# Substitutions in an antibody Fv against ribosomal protein bS20

Our target was the bacterial small ribosomal subunit protein bS20.

Target sequence: MPRHKSAEKRIHTNLRDQKRNLNVKSELKTLLKKARQEPGNTPLMRSIVAKLDRAVRKGVLHKAVANRRKSRLARMVNRTARAS

Starting Fv, numbered sequentially along each chain: VH: EVQLVESGGGLVQPGGSLRLSCAASGFTLSNDEMNWVRQAPGKGLEWVGEIGNMEDIITTHYAESVKGRFTISRDDSKNSLYLQMNSLKTEDTAVYYCARKGESYDSSSGSWYNENPWGQGTTVTVSS VL: DIVMTQTPLSLSVTPGQPASISCKSSQSLVFIFGITALNWVLQKPGQSPQRLIYELSNRDSGVPDRFSGSGSGTDFTLKISRVEAEDVGVYYCMQDGEDSTFGQGTKLEIK

In silico complex, binder last:
């Protein structure tokens, strides 16, 4: 996907957006901690991915960040399945 | 600009210990997944282990061949990665590389990077 | 551990001709969320390894578009549409969907 000026405009946020972004990031951090505690909880993993996708659509997260987190979560799930 | 430099290799007897270092520059190592990969003389690549960071949760994983003998750690103040190798065996003889595992994001700068840098390697010889 | 098996182990190619390297995994590399954790790594003579392809088909920065990766859940292919002298080296497939494992390597030489 090419980088262009419309992507730059999305970097500019107001104070309300900053607070919402912090809340979304804090929620994701909490869910990821729970996922580590419950690595076999597939519905939780799907919920986390859905929240990551929504965060990208809302402009809270860059797509590359969300993809990295999805990949790391997948590896954690795969390792847990193999260990059991 | 991004560089990884391994050091600490040398000659060691079986049963001995050695600590490898990997100094990173041009990026903040603590935010990334980092690998140790080795290559025995005339052989292919073998993954040794990794250290990662997922939302401030530090994780390590090791190849079965080194589990219990090798420990990966890092020192954020020195932007350096370490491989502590104990109970060394002749089959641990190899060139050891550190490598960053692809995509990384620097939240302080808001930038993301899609590079897989490798160091130049450091040689470990385990021999009587 | 997931075993990665490459064929051929050695390949000799006339410059300008295509090359194809096969990699098979002992189990599916398609993980949760549809991520295929297959990578291709090149080690040129006397150099450190460098990744060419990540997540099945994505080229790393600076990798020429004559390199392409494709495949299914257990069968993967690296293609070089027109081999150049600079492409010599050993090519490894590698999975990183769990504890990483490498194939045996395929040595590419120029005729």
């Amino acid at each position: 996907m090419p980088r262009h000026k419309s992507a730059e405009k999305r970097i500019h946020t107001n104070l309300r957006d900053q607070k919402r972004n912090l809340n979304v990031k804090s929620e994701l951090k909490t869910l990821l901690k729970k996922a580590r505690q419950e690595p076999g909880n597939t519905p939780l993993m799907r919920s986390i991915v859905a929240k990551l996708d929504r965060a990208v659509r809302k402009g809270v997260l860059h797509k590359a960040v969300a993809n990295r987190r999805k990949s790391r979560l997948a590896r954690m799930v795969n390792r847990t399945a193999r260990a059991s | 600009e991004v560089q990884l430099v391994e050091s600490g290799g040398g000659l060691v007897q079986p049963g001995g210990s050695l600590r490898l270092s990997c100094a990173a520059s041009g990026f903040t190592l603590s935010n990334d997944e980092m690998n140790w990969v080795r290559q025995a003389p005339g052989k292919g690549l073998e993954w040794v282990g990794e250290i990662g960071n997922m939302e401030d949760i530090i994780t390590t994983h090791y190849a079965e061949s080194v589990k219990g003998r090798f420990t990966i750690s890092r020192d954020d103040s020195k932007n350096s990665l370490y491989l502590q190798m104990n109970s060394l065996k002749t089959e641990d003889t190899a060139v050891y590389y550190c490598a960053r595992k692809g995509e990384s994001y620097d939240s302080s700068s808001g930038s993301w990077y899609n590079e897989n840098p490798w160091g130049q390697g450091t040689t470990v010889t385990v021999s009587s | 551990d997931i075993v990665m098996t490459q064929t051929p182990l050695s390949l000799s190619v006339t410059p300008g001709q295509p090359a194809s390297i096969s990699c098979k995994s002992s189990q599916s590399l398609v993980f949760i969320f549809g991520i295929t954790a297959l990578n291709w790594v090149l080690q040129k003579p006397g150099q450190s390894p460098q990744r060419l392809i990540y997540e099945l088909s994505n080229r790393d920065s600076g990798v020429p578009d004559r390199f392409s990766g494709s495949g299914s859940g257990t069968d993967f292919t690296l293609k070089i549409s027109r081999v150049e002298a600079e492409d010599v080296g050993v090519y490894y497939c590698m999975q990183d969907g769990e504890d990483s494992t490498f194939g045996q390597g395929t040595k590419l030489e120029i005729k």

Every structure and every effect on binding described here came from computational prediction, not from measurement.

## 1. Light-chain Ile35Val

We began in CDR-L1 with light-chain Ile35Val, which left computed binding about the same. Valine is one carbon shorter than isoleucine, but neither version could be placed reliably on the target, so we had no contacts to compare. The starting design remained the incumbent, our best so far.

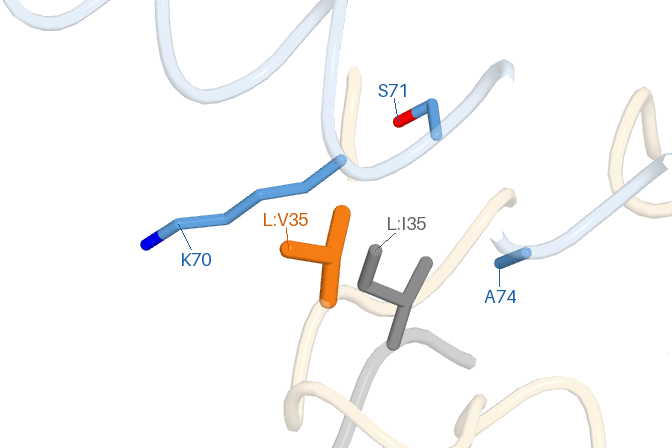
Light-chain Ile35Val, with the old side chain in gray, the new one in orange, and target Lys70, Ser71 and Ala74 in blue. Dashes in these pictures mark polar contacts in a single prediction; the description keeps to bonds found in a majority of the models.

## 2. Light-chain Gly97Asp

Light-chain Gly97Asp, in CDR-L3, was predicted to weaken binding. It put a negative charge where a flexible glycine had been, but without a dependable pose the cause stayed unclear. Glycine was retained.

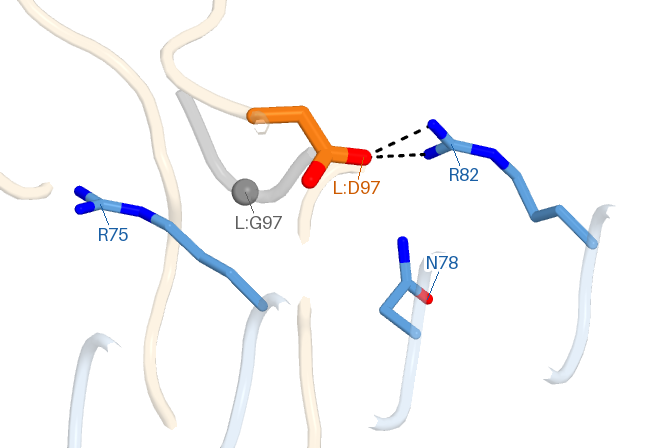
Light-chain Gly97Asp with target Arg75, Asn78 and Arg82.

## 3. Light-chain Asp99Gln

With light-chain Asp99Gln, in the same loop, computed binding went down. Losing an acid may have been costly against so basic a target, although both poses were too uncertain to show it. The incumbent kept its aspartate.

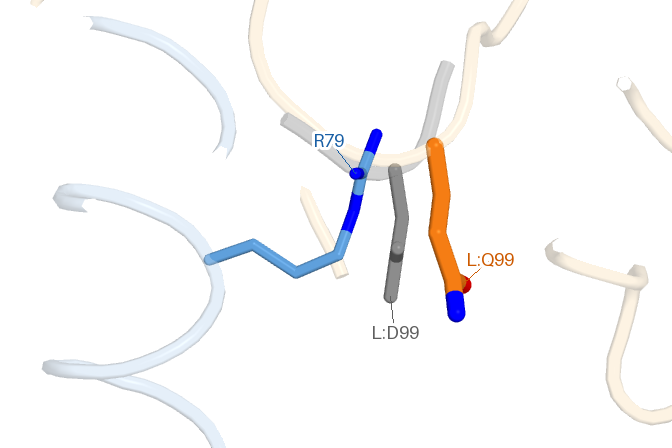
Light-chain Asp99Gln with target Arg79.

## 4. Heavy-chain Trp112Leu

Over in CDR-H3, heavy-chain Trp112Leu made little difference to predicted binding. The leucine rested against target Ala64, whereas the incumbent had no trustworthy pose. That contact brought no clear advantage, and tryptophan stayed.

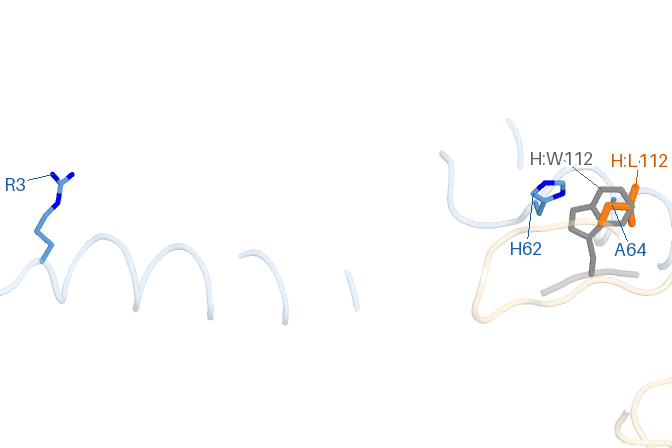
Heavy-chain Trp112Leu with target Arg3, His62 and Ala64.

## 5. Heavy-chain Ser109Thr

Heavy-chain Ser109Thr, also in CDR-H3, left computed binding essentially unchanged. Threonine kept the hydroxyl and added a methyl group, but found no lasting partner on the target. The variant was set aside.

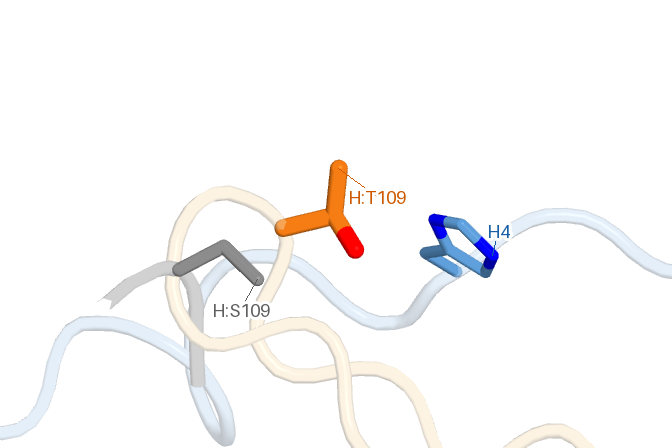
Heavy-chain Ser109Thr with target His4, the old binder overlaid on the new pose.

## 6. Heavy-chain Tyr105Pro

After heavy-chain Tyr105Pro, predicted binding stayed about level. Proline removed an aromatic ring and constrained the CDR-H3 backbone, yet the pose remained unresolved. The starting design was still the incumbent.

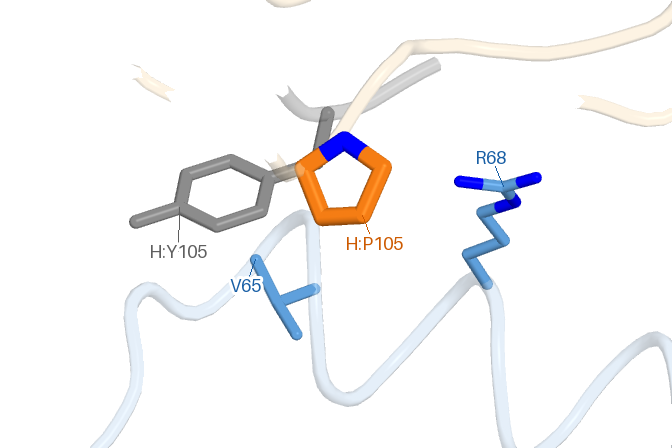
Heavy-chain Tyr105Pro with target Val65 and Arg68.

## 7. Light-chain Phe31Asn

Back in CDR-L1, light-chain Phe31Asn was predicted to improve binding. Where the phenylalanine version had no reliable placement, this variant settled with its asparagine against Ala74, on a target helix. Alanine barely projects from a helix, so a compact, polar neighbor may have allowed an approach that a bulky ring hindered. This became the incumbent.

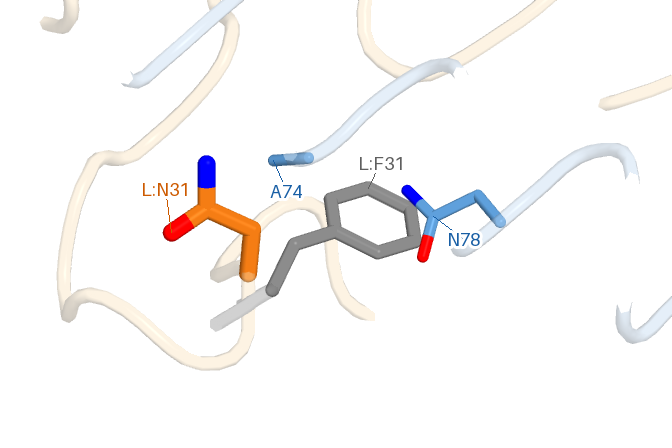
Light-chain Phe31Asn with target Ala74 and Asn78.

## 8. Heavy-chain Trp112Asn and light-chain Glu98Gln

This variant paired heavy-chain Trp112Asn in CDR-H3 with light-chain Glu98Gln in CDR-L3, and computed binding hardly moved. The tryptophan had lain against target His62 and Val65, while the asparagine made no consistent contact. The glutamate had formed a backbone hydrogen bond to target Arg79 and a salt bridge with Arg82, while the glutamine only grazed those residues, Arg75 and Asn78.

Heavy-chain Glu103 also lost its salt bridge with target Arg68. The contacts did not explain why these losses cost so little. Neither substitution was carried forward.

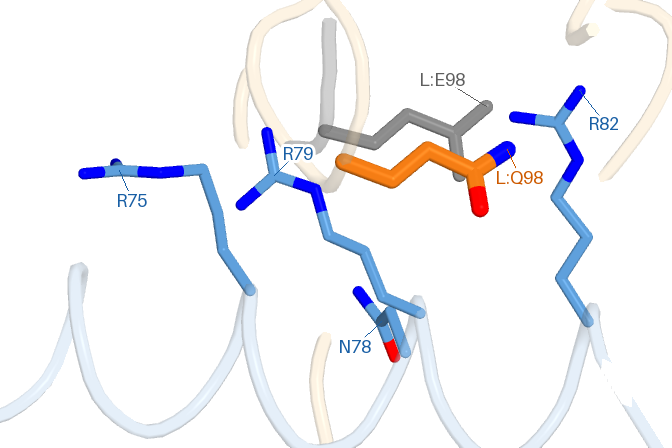
Light-chain Glu98Gln with target Arg75, Asn78, Arg79 and Arg82.

## 9. Heavy-chain Lys101Asp

With heavy-chain Lys101Asp, a charge reversal in CDR-H3, computed binding went up. The lysine had held its positive charge close to target Arg75. The aspartate instead formed a salt bridge and a backbone hydrogen bond with target Arg68.

Elsewhere, heavy-chain Asn114 gained a hydrogen bond to the backbone of target Ala64 and contact with Arg68, while heavy-chain His61 lost its hydrogen bond to target Arg79. The likeliest reading was that repulsion had given way to attraction. This variant took over as the incumbent.

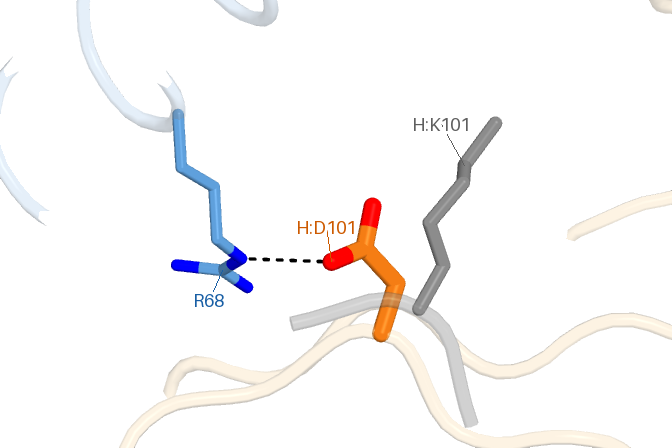
Heavy-chain Lys101Asp with target Arg68, the old binder overlaid on the new pose.

## 10. Heavy-chain Asp101Pro

At the same position, heavy-chain Asp101Pro was predicted to impair binding. Proline still touched target Arg68, but without the salt bridge or hydrogen bond. The pose shifted, and although heavy-chain Trp112 gained contact with target His62, heavy-chain Glu103 lost its packing against target Val65 and its salt bridges with Arg68 and Arg69. Simply occupying the site appeared insufficient, and aspartate stayed.

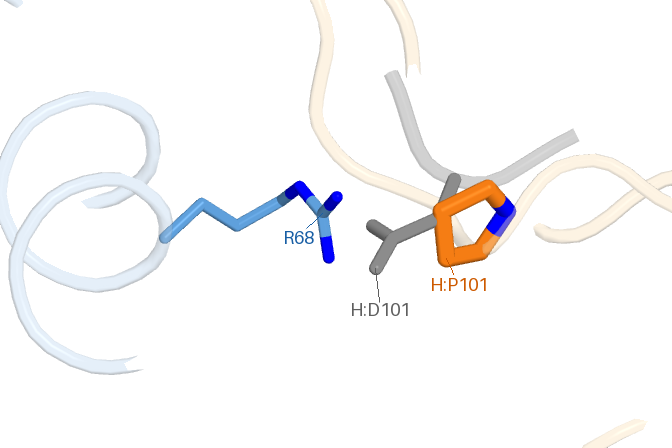
Heavy-chain Asp101Pro with target Arg68, the old binder overlaid on the new pose.

## 11. Light-chain Glu55Met and Gly97Tyr

The variant combining light-chain Glu55Met in CDR-L2 with light-chain Gly97Tyr in CDR-L3 was predicted to bind better. Methionine kept the glutamate's packing against target Asn67 but gave up its hydrogen bond. Tyrosine preserved the glycine's backbone hydrogen bond to target Asn78 and added packing against that residue.

Light-chain Asp96 also gained a salt bridge with target Arg75, while heavy-chain Asn114 stopped packing against target Ala64. The new packing and charge pairing may have outweighed the losses, but we could not credit either substitution alone. Both entered the incumbent.

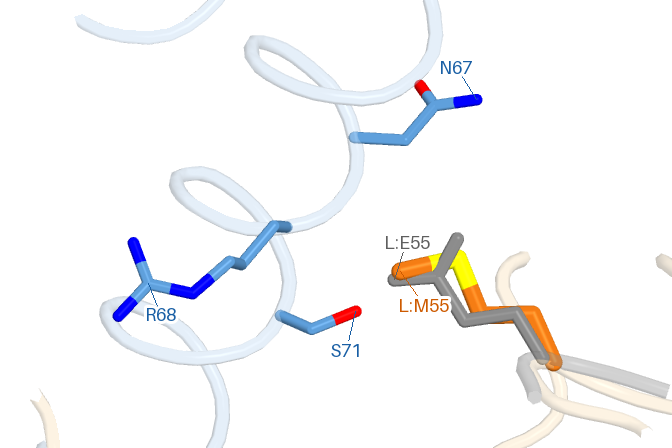
Light-chain Glu55Met with target Asn67, Arg68 and Ser71.

## 12. Heavy-chain Asn114Ile

Heavy-chain Asn114Ile, in CDR-H3, had no clear effect on computed binding. Isoleucine maintained contact with target Arg68 and replaced the hydrogen bond to the backbone of target Ala64 with packing. Heavy-chain Ile57 meanwhile lost contact with target Lys33. Polar and nonpolar contact seemed to trade about evenly here, and the incumbent stood.

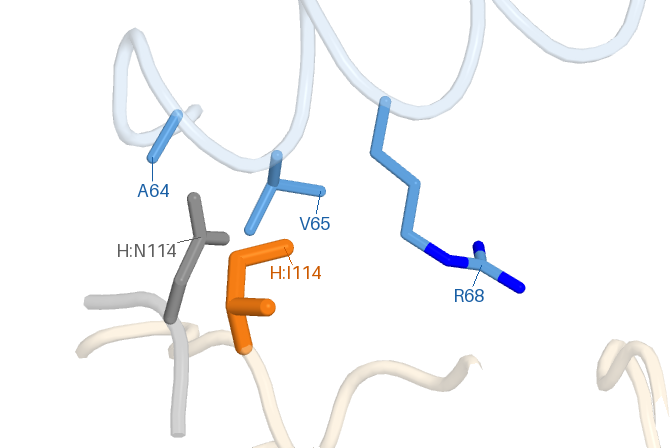
Heavy-chain Asn114Ile with target Ala64, Val65 and Arg68.

## 13. Light-chain Ser61Gly

With light-chain Ser61Gly, in CDR-L2, predicted binding held roughly steady. Neither residue engaged the target consistently, yet the pose moved. Heavy-chain Asp101 and light-chain Asp96 gained salt bridges with target Arg72, while heavy-chain Glu103 lost its bridge with target Arg68. Backbone hydrogen bonds from heavy-chain Asn53 to target Arg72 and from light-chain Asp96 to target Arg75 also disappeared. Gains and losses may have canceled, and serine was retained.

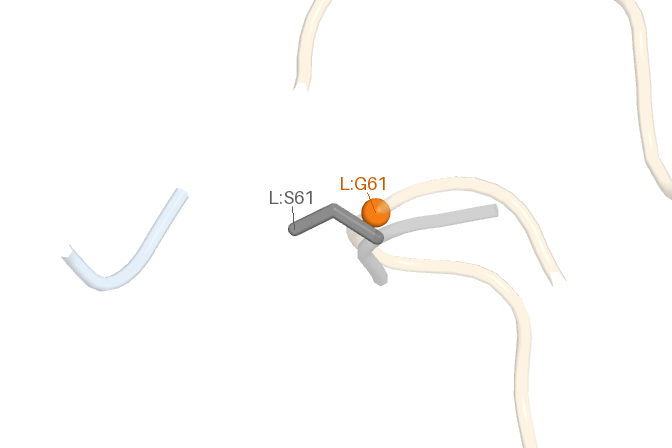
Light-chain Ser61Gly, the old binder overlaid on the new pose, with no target residue near enough to draw.

## 14. Heavy-chain Asp101Arg

Heavy-chain Asp101Arg sent computed binding down. The aspartate's salt bridge and hydrogen bond with target Arg68 vanished, and the arginine lay against the like-charged target Arg75. Heavy-chain Glu103 gained contact with target Ala64 but lost its bridge with Arg69, and light-chain Ile35 came away from target Asn67. Together with lysine and proline, arginine suggested that this CDR-H3 position favored a negative charge. The incumbent was unchanged.

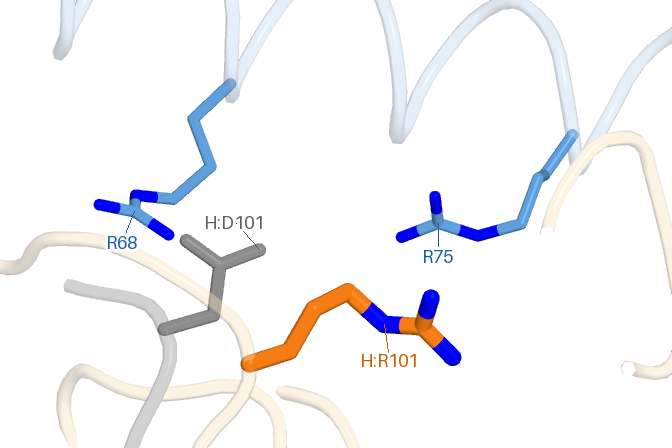
Heavy-chain Asp101Arg with target Arg68 and Arg75.

## 15. Heavy-chain Glu33Arg

In CDR-H1, heavy-chain Glu33Arg was predicted to weaken binding. The glutamate had nestled against target Arg72 and formed salt bridges with it and Arg75. The arginine instead pressed a positive charge against Arg75, probably turning attraction into repulsion. Heavy-chain Met54 also exchanged target Leu32 for Met76 as a packing partner. Glutamate stayed.

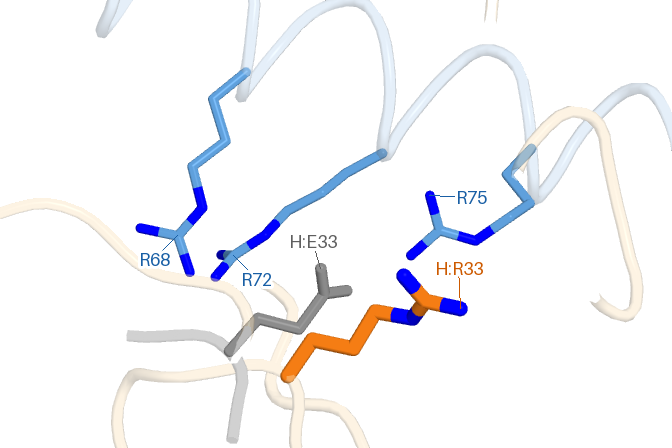
Heavy-chain Glu33Arg with target Arg68, Arg72 and Arg75.

## 16. Light-chain Asn31Tyr

The CDR-L1 variant light-chain Asn31Tyr was predicted to bind worse. Asparagine had touched target Ala74, and tyrosine reached Ser71 and Arg75 as well. On the heavy chain, Met54 gained packing with target Met76, His61 a hydrogen bond to target Arg79, and Asp101 a salt bridge with target Arg72.

However, light-chain Asp96 lost its salt bridge with target Arg75, and backbone hydrogen bonds broke between light-chain Tyr97 and target Asn78 and between heavy-chain Asn53 and target Arg72. As with phenylalanine, a large ring here may have disturbed the surrounding fit. The incumbent kept asparagine.

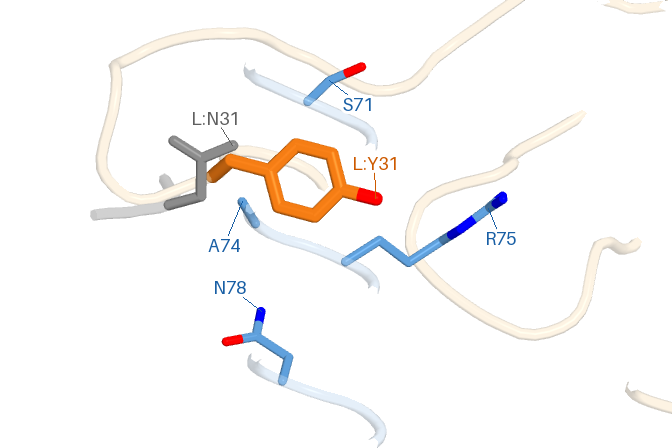
Light-chain Asn31Tyr with target Ser71, Ala74, Arg75 and Asn78.

## What the predictions favored

The best design overall was variant 11, carrying heavy-chain Lys101Asp and light-chain Phe31Asn, Glu55Met and Gly97Tyr. It was predicted to bind far better than the start, with moderate confidence in the modelled interface.

Its sequence: VH: EVQLVESGGGLVQPGGSLRLSCAASGFTLSNDEMNWVRQAPGKGLEWVGEIGNMEDIITTHYAESVKGRFTISRDDSKNSLYLQMNSLKTEDTAVYYCARDGESYDSSSGSWYNENPWGQGTTVTVSS VL: DIVMTQTPLSLSVTPGQPASISCKSSQSLVNIFGITALNWVLQKPGQSPQRLIYMLSNRDSGVPDRFSGSGSGTDFTLKISRVEAEDVGVYYCMQDYEDSTFGQGTKLEIK

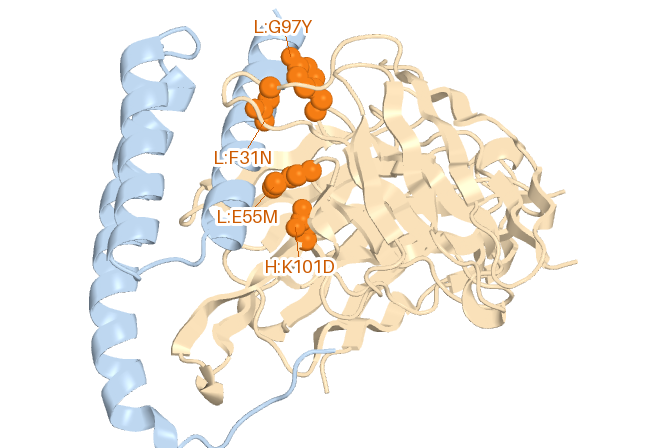
The whole final complex, with the target in pale blue, the binder in pale orange, and side chains that differ from the start as orange spheres.

Above all, the predictions favored acids facing the target's helical run of arginines. Heavy-chain Asp101 paired with target Arg68, and heavy-chain Glu33 with target Arg72 and Arg75; replacing either lowered computed binding. So did an earlier replacement of light-chain Asp99, which met target Arg79 in the final model. Further salt bridges came from heavy-chain Glu50 and Glu103 and light-chain Asp96, none of them varied, and from light-chain Glu98, whose charge appeared dispensable in a paired substitution.

Packing surrounded these charges. Light-chain Phe33, also never varied, lay against target Met45, Val49, Lys70, Leu73 and Ala74, while heavy-chain Met54 and Ile57 covered the region of target Leu32, Lys33 and Arg36. The predictions preferred a compact asparagine at light-chain position 31 and, as a pair, light-chain Met55 and Tyr97 against target Asn67 and Asn78.

They argued against positive charge at heavy-chain positions 33 and 101, proline at heavy-chain 101, and aromatic rings at light-chain 31. Nor did every added acid help, as light-chain Gly97Asp showed in the starting design. Negative charge was favored where it could pair with a target arginine.